Design review of a nanobody against Coenzyme PQQ synthesis protein D

The target is bacterial Coenzyme PQQ synthesis protein D, or possibly one domain of it: MPIRKQGIFVQDIGRETLLYSARERVFHVLNATAKFIWELCDGEHSIEDIEQAVRDNFSMTREYDIAGDVQRTLKFFISKGLLEN

The starting nanobody, numbered sequentially along the chain, is: QVQLVESGGGLVQPGRSLRLSCAASGYDIGGKYAAWYRQAPGKQRELVASIISADFTNYADSVKGRFTISRDNGKNTVYLQMNSLKPEDTAVYYCNVKGSRYWGQGTQVTVSS

Here is the predicted structure of the unmutated complex.
């Protein structure tokens, strides 16, 4: 179950969201879907839970590869060191 | 152990309002994903509204402008304010927290003349 690291701060700017890593002093820009996935990385949702929530909450134009979009987003968070192991 | 108790359903006339409550225990809902779903007879369960924060909510198109999801962290409770109710809103309403495994028993809402 994905878990956000401590010390990662969220700030909304217009329609986009910035994640700021205080330790690494970098920002990451998230679209609405990535922000939603980030907020569900709370240790209480499995990957399947996150996929279903995205499927339920976002438009039909993305339904045919929602699992792929979630996995790519989680891999991005992992690659940037944003999630606990 | 997570427990969810929905309440506030009932039989109402079209155009009236109801407020549903989902009281959680064994789980702190503060700042976390919560959602209301509904299931009408013969239909699949569908998302009605979801919330992460006061500024991060989502609504099904059929209820936008009429329903409002909210949370009271002090009472560990999620609410669904349902205004301008229509017969099409008749369903069992379920709250969901902590992914697909934690559902309440549901509360019946019936909108009928």
């Amino acid at each position: 179950m994905p878990i956000r690291k401590q010390g990662i701060f969220v700030q909304d700017i217009g329609r986009e969201t910035l994640l700021y890593s205080a330790r690494e002093r970098v920002f990451h820009v998230l679209n609405a879907t990535a922000k939603f996935i980030w907020e569900l990385c709370d240790g209480e949702h499995s990957i399947e839970d996150i996929e279903q929530a995205v499927r339920d909450n976002f438009s039909m134009t993305r339904e045919y590869d929602i699992a792929g979009d979630v996995q790519r987003t989680l891999k991005f968070f992992i690659s940037k060191g944003l999630l606990e192991n | 152990q997570v427990q969810l108790v929905e309440s506030g359903g009932g039989l109402v006339q079209p155009g009236r309002s109801l407020r549903l409550s989902c009281a959680a225990s064994g789980y702190d809902i503060g700042g976390k994903y919560a959602a209301w779903y509904r299931q009408a007879p013969g239909k699949q369960r569908e998302l009605v509204a979801s919330i992460i924060s006061a500024d991060f909510t989502n609504y099904a198109d059929s209820v936008k402008g009429r329903f409002t999801i909210s949370r009271d962290n002090g009472k560990n409770t999620v609410y669904l304010q349902m205004n301008s109710l229509k017969p099409e809103d008749t369903a069992v309403y379920y709250c969901n927290v902590k992914g697909s495994r934690y559902w309440g028993q549901g509360t019946q809402v019936t909108v009928s003349s």

All structures and effects here come from comparing computer predictions of the interface, and none has been measured.

The first mutant, S50Y + I52R, greatly underperforms the starting design in silico and cannot be placed reliably on the target. Originally, binder S50 hydrogen-bonds to target N57, and binder I52 rests against target F36 and E39. Both CDR2 replacements are larger, so crowding is a plausible cause. The starting design remains the template, the best so far and the basis for the next mutant.

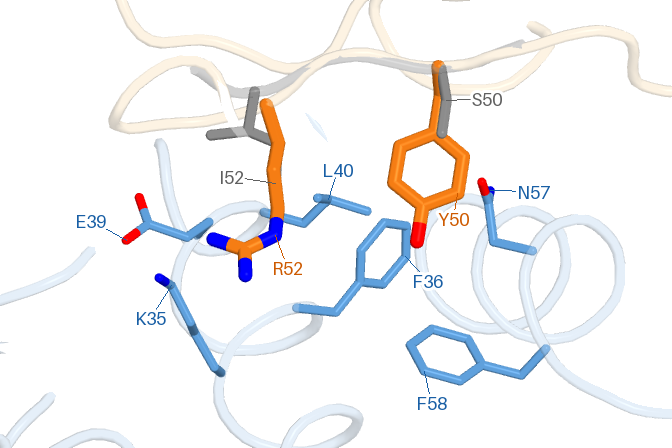
Binder I52R and S50Y are laid onto the earlier pose near target F36, E39 and N57, with old side chains gray, new ones orange and target residues blue. These views use one predicted model apiece and draw its polar contacts as dashes; only those that persist from model to model count as bonds in the text.

With Y33I + S100N, computed binding drops sharply. In the template, Y33 of CDR1 lies against target F36 and L40 and hydrogen-bonds to target N57, while binder S100 hydrogen-bonds to target D49. Isoleucine has neither the ring nor the hydroxyl of tyrosine, which may matter, but the mutant's pose is too uncertain to show its contacts.

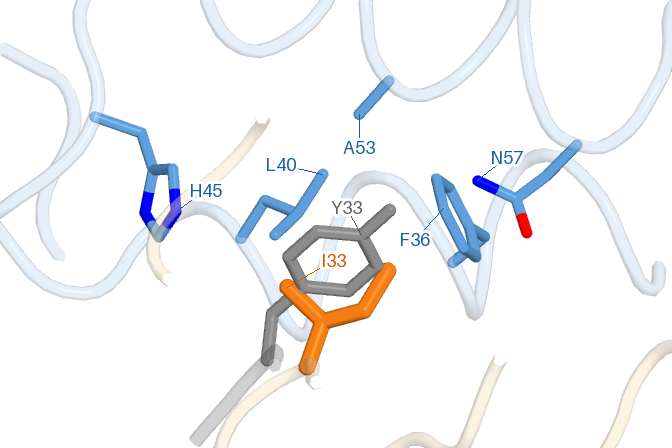
Binder Y33I is shown with target F36, L40 and N57.

Y33E + N58H also falls far below the template in silico, with no dependable pose. Glutamate would bring a charge beside the hydrophobic target residues F36 and L40, where shedding water is likely to be costly. Histidine may also fail to reproduce the hydrogen bonds from binder N58 to the side chain and backbone of target N57.

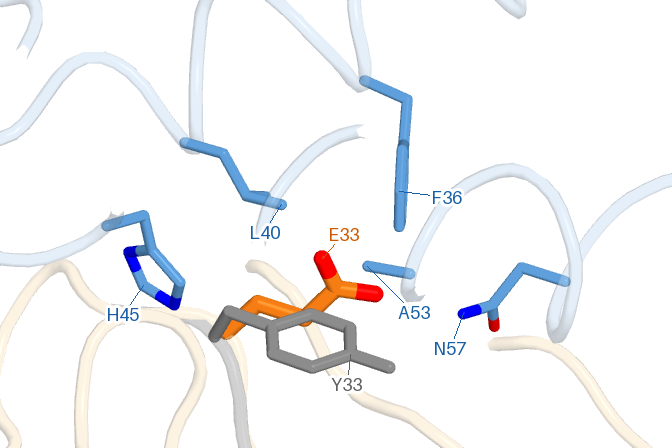
Binder Y33E is laid onto the earlier pose beside target F36, L40 and N57.

For Y33T + N58L, computed binding goes down steeply. Threonine is probably too short to span target F36, L40 and N57 as tyrosine does, and a leucine side chain cannot hydrogen-bond to target N57. The model settles on no clear arrangement, and either substitution could be responsible.

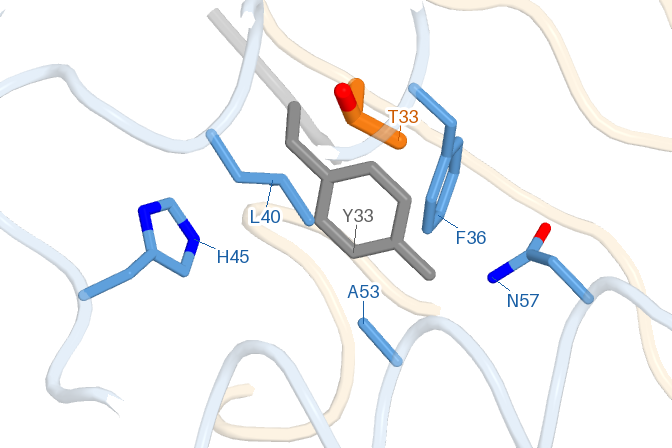
Binder Y33T appears among target F36, L40, H45 and N57.

The mutant I52W + N58R underperforms by a wide margin in silico. It puts bulky side chains where the template meets target F36, E39 and N57. No trustworthy complex emerges even though binder Y33 is intact, which suggests that this part of CDR2 has its own demands on shape.

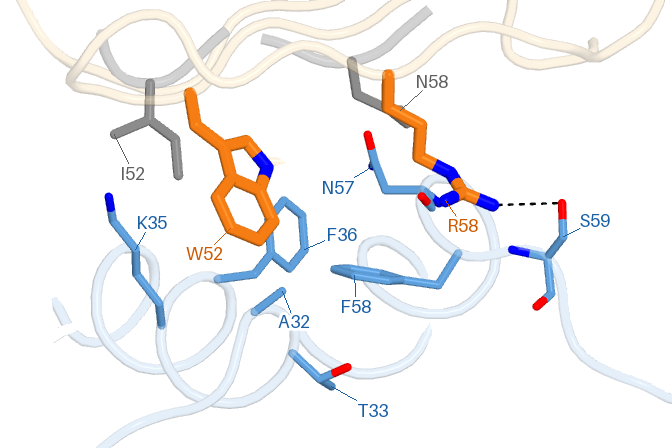
Binder I52W and N58R are shown near target K35, F36, N57 and F58.

Y27F + G99N sends computed binding far down. In the template, binder Y27 touches target E44, and the backbone of binder G99 in CDR3 hydrogen-bonds to target H45. The pair removes a hydroxyl at one site and adds a polar amide at the other, but the resulting pose is too doubtful to show which is harmful.

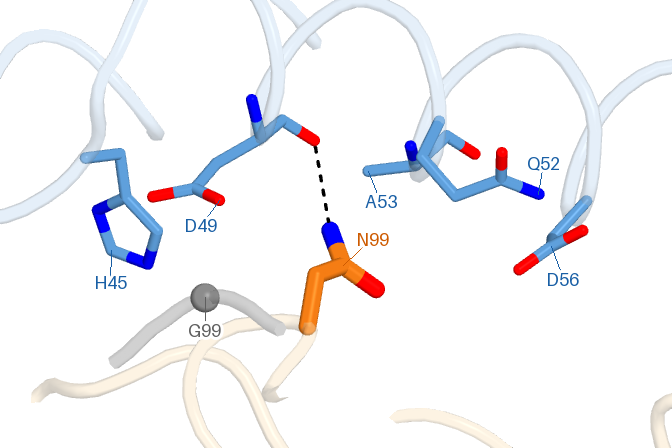
Binder G99N is shown with target H45, D49 and A53.

With G30S + G99V, computed binding goes up, and this mutant becomes the template. Binder V99 keeps the backbone hydrogen bond to target H45 and adds packing against target H45, D49 and A53, so valine plausibly fills space that glycine leaves empty. Binder position 30 has no lasting target contact before or after, though an indirect contribution is possible.

Nearby contacts shift as well. Target E44 gains a hydrogen bond from binder Y27, along with packing and a salt bridge from binder K32, and loses its salt bridge to binder K98. Binder S100 stops hydrogen-bonding to target D49.

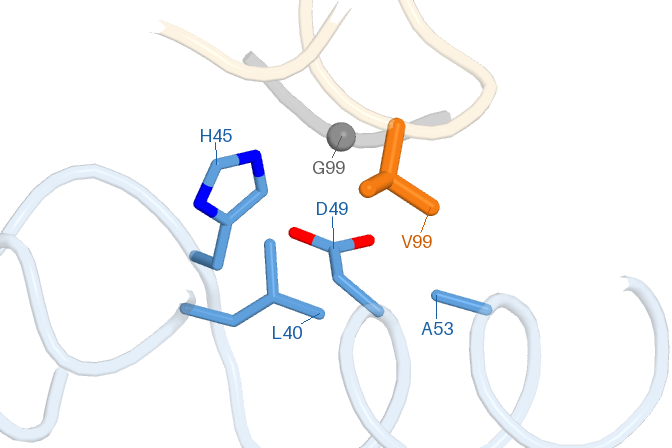
Binder G99V is shown with target L40, H45, D49 and A53.

Y33F + I52P underperforms the new template in silico. Binder F33 still reaches target L40 but loses target F36 and, lacking a hydroxyl, the hydrogen bond to target N57. Binder I52, which by now covers target F36, E39 and L40, gives way to a proline that meets only F36. Binder S53 takes over from F56 in touching target E39, apparently too little to offset the thinner packing.

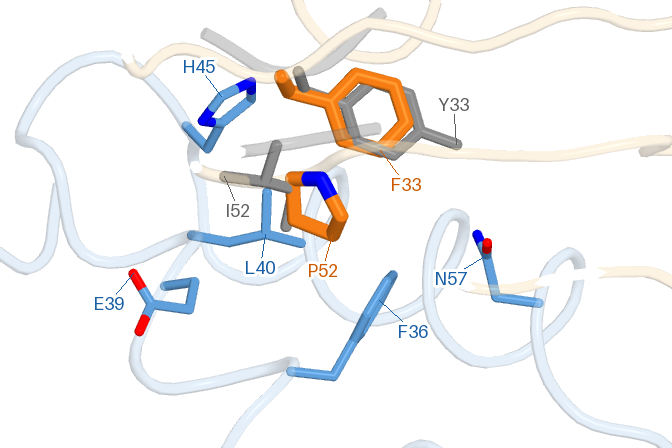
Binder Y33F and I52P appear beside target F36, E39, L40 and N57.

G31R + T57A leaves computed binding essentially unchanged, and the template stays. Neither binder position engages the target consistently with its old or new residue, which fits the neutral result.

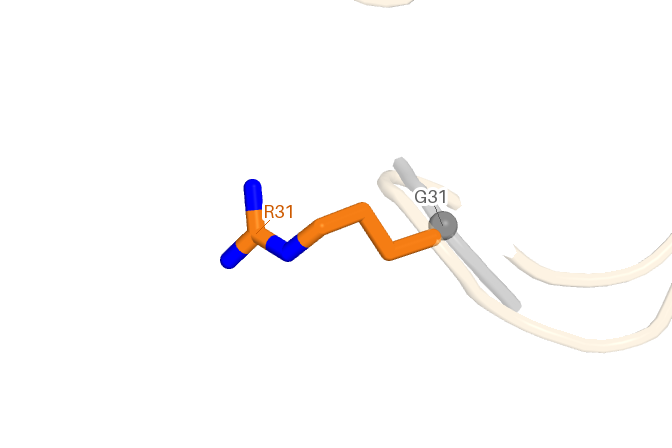
Binder G31R is shown with no target residue near enough to draw.

Under Y33S + V99K, computed binding falls a long way and the placement of the nanobody becomes unreliable. Serine removes the ring that lies against target F36 and L40. Lysine might seem a good partner for target D49, but its long, charged chain may fit poorly where compact valine sits against target H45 and A53.

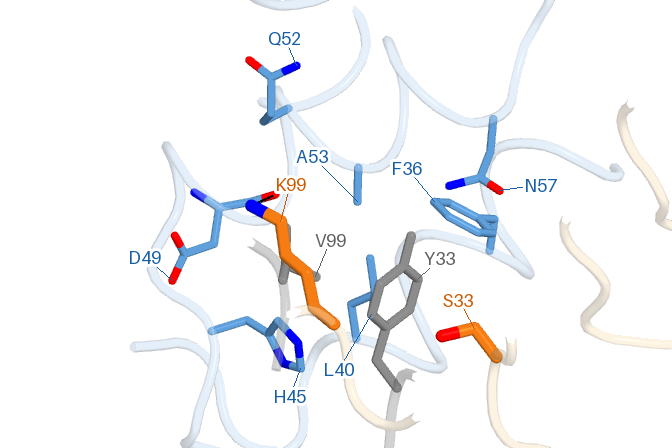
Binder V99K and Y33S are shown with target F36, L40, H45 and D49.

A54R + R101K outperforms the template in silico and replaces it. Neither binder position holds a steady target contact before or after, as the starting salt bridge from binder R101 to target D49 has already faded. The only contact change is that binder F56 leaves target E39, so the contacts do not explain the gain.

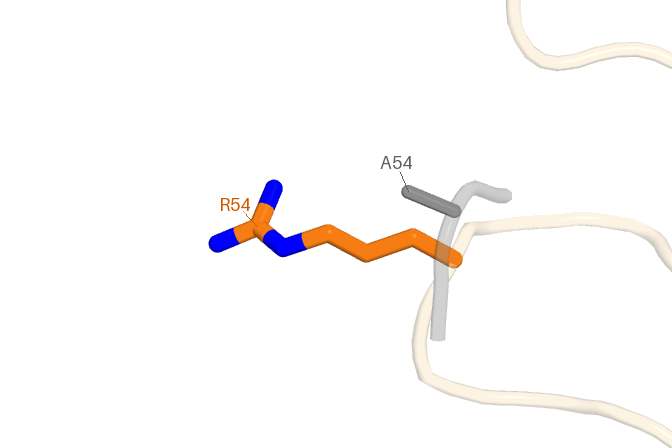
Binder A54R is shown without target residues, since none lies close enough.

I52L + K98Y brings a large fall in computed binding. Binder L52 retains target F36 but loses target E39 and L40. Binder Y98 keeps contact with target E44 and adds H45, while binder Y27 no longer leans on E44. Leucine and isoleucine are the same size, so the lost packing suggests that branching matters at binder position 52, although the tyrosine may share the blame.

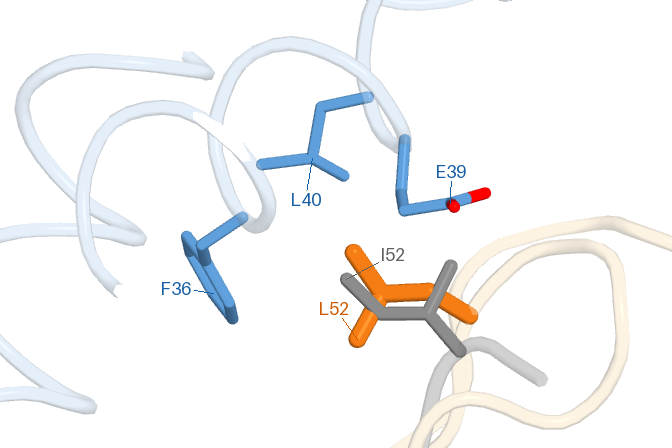
Binder I52L is shown with target F36, E39 and L40.

In silico, N58Y + K98S underperforms the template. Binder N58 at this stage simply rests against target N57, and tyrosine extends that contact to target F36 and F58. Binder S98 trades packing against target E44 for a hydrogen bond to target H45. Losing the E44 contact may outweigh these additions, or the larger ring may fit awkwardly.

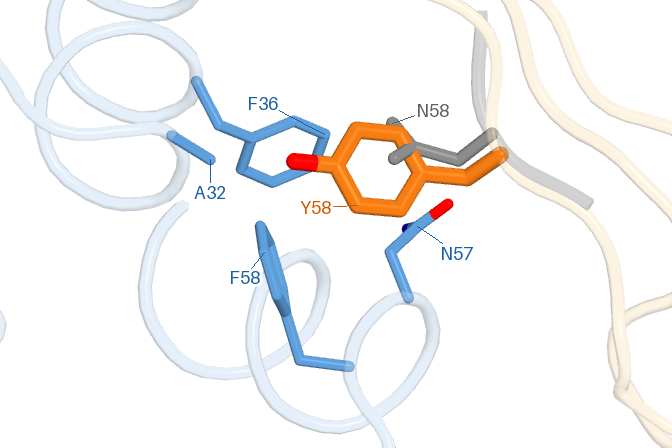
Binder N58Y appears beside target A32, F36, N57 and F58.

Computed binding goes far down with Y27I + V99P, and the model finds no convincing pose. Isoleucine cannot supply the side-chain hydrogen bonding that binder Y27 offers target E44. Proline restricts the backbone and lacks an amide hydrogen, so it could distort CDR3 where binder V99 meets target H45, D49 and A53.

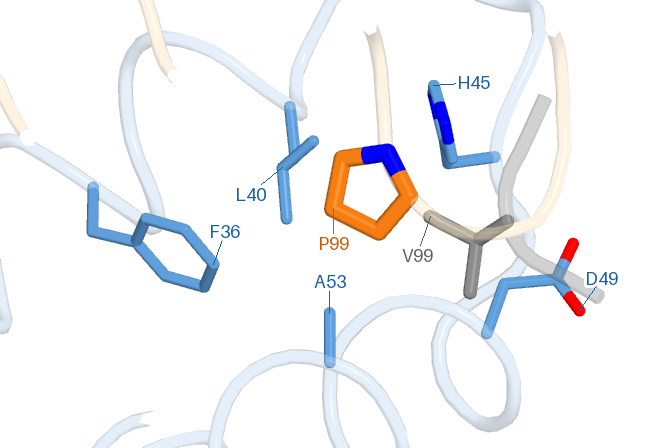
Binder V99P is shown with target L40, H45, D49 and A53.

S50R + I52V underperforms heavily in silico, again without a credible complex. Arginine is much longer than binder S50, which hydrogen-bonds to target N57, and may simply lack room. Valine keeps the branching of binder I52 but has less reach toward target F36, E39 and L40. Whether valine alone would be tolerated is unknown.

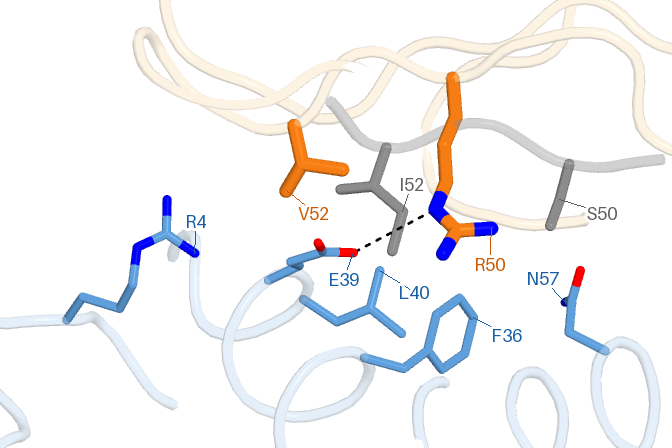
Binder I52V and S50R are laid onto the earlier pose near target F36, E39, L40 and N57.

F56L + V99I performs about level with the template in silico and is not carried forward. Binder L56 preserves contact with target K35 and F36. Binder I99 adds target L40 to its packing but loses the backbone hydrogen bond to target H45. Elsewhere, binder R54 forms salt bridges with target D12 and E39, while binder Y33 loses target F36. These gains and losses may cancel.

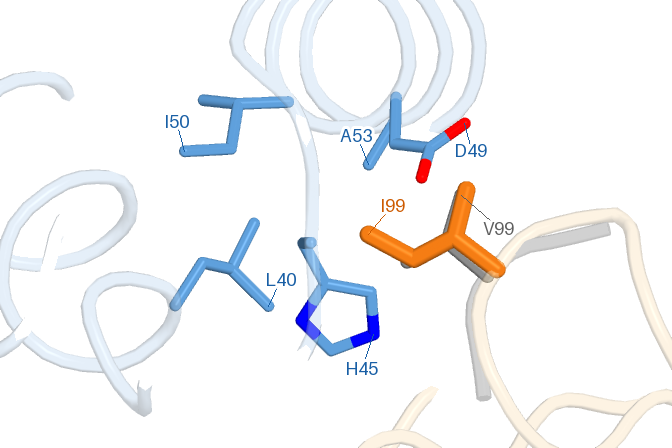
Binder V99I appears among target L40, H45, D49, I50 and A53.

S53G + K98L raises computed binding and becomes the template. Binder G53 only grazes target E39, where serine had no regular contact. Binder L98 lies against target E44 as lysine did, and binder Y27 loses its packing there but keeps its hydrogen bond. With binder K32 supplying the salt bridge to E44, a charge at position 98 may be dispensable, and glycine may ease the CDR2 turn. The contacts establish neither explanation.

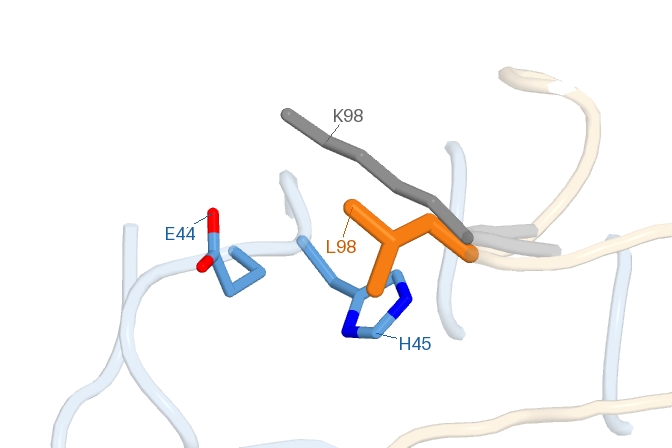
Binder K98L is shown with target E44 and H45.

With Y27S + L98N, computed binding goes down. Binder S27 loses the hydrogen bond to target E44. Binder N98 hydrogen-bonds to target E44 and H45, and its packing moves from E44 to H45. New hydrogen bonds also join binder S100 to target D49 and binder K101 to the backbone of target E44. However, binder V99 loses its backbone bond to target H45 and its contact with target A53, so the added polar contacts may come at the cost of a less snug CDR3.

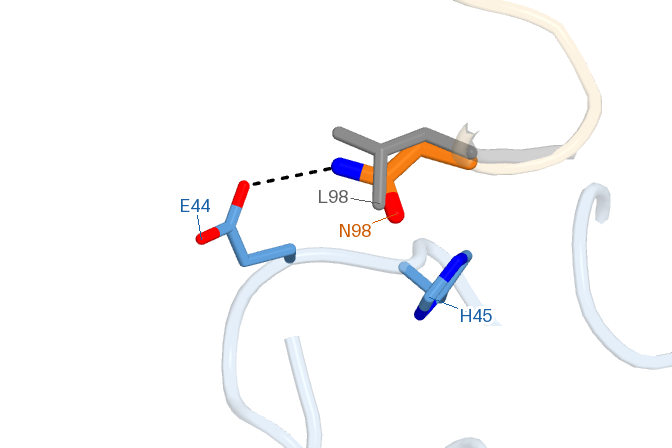
Binder L98N is shown with target E44 and H45.

The best design overall carries G30S + S53G + A54R + K98L + G99V + R101K. It far outperforms the starting nanobody in silico, and its interface is predicted with confidence.

Its sequence is: QVQLVESGGGLVQPGRSLRLSCAASGYDISGKYAAWYRQAPGKQRELVASIIGRDFTNYADSVKGRFTISRDNGKNTVYLQMNSLKPEDTAVYYCNVLVSKYWGQGTQVTVSS

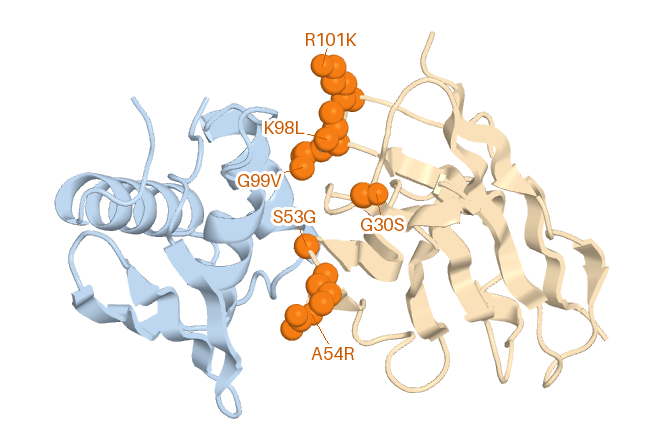
The whole final complex is shown with the target pale blue, the binder pale orange and the side chains that differ from the start as orange spheres.

Because every mutant combines substitutions, preferences at single positions are inferences. The predictions favor covering target F36 and L40 with binder Y33 and I52, supported by a hydrophobic residue at binder position 56, where phenylalanine or leucine appears acceptable. Every mutant that alters Y33 or I52 underperforms, even with conservative replacements. Around target D56 and N57, the favored design keeps hydrogen bonds from binder Y33, Y37 and a small S50, with packing from binder L47 and N58. The framework residues Y37 and L47 are untested.

Against target H45, D49 and A53, the predictions favor a branched hydrophobic side chain at binder position 99, valine or perhaps isoleucine. At target E44, they favor a hydrogen bond from binder Y27, a salt bridge from binder K32 and aliphatic packing from binder L98. Binder D55 remains close to the like-charged target D12, a possible liability that no mutant addresses. The computed results argue against bulky residues at binder positions 50 and 58, against asparagine, lysine or proline at 99, and against giving up established packing for extra hydrogen bonds.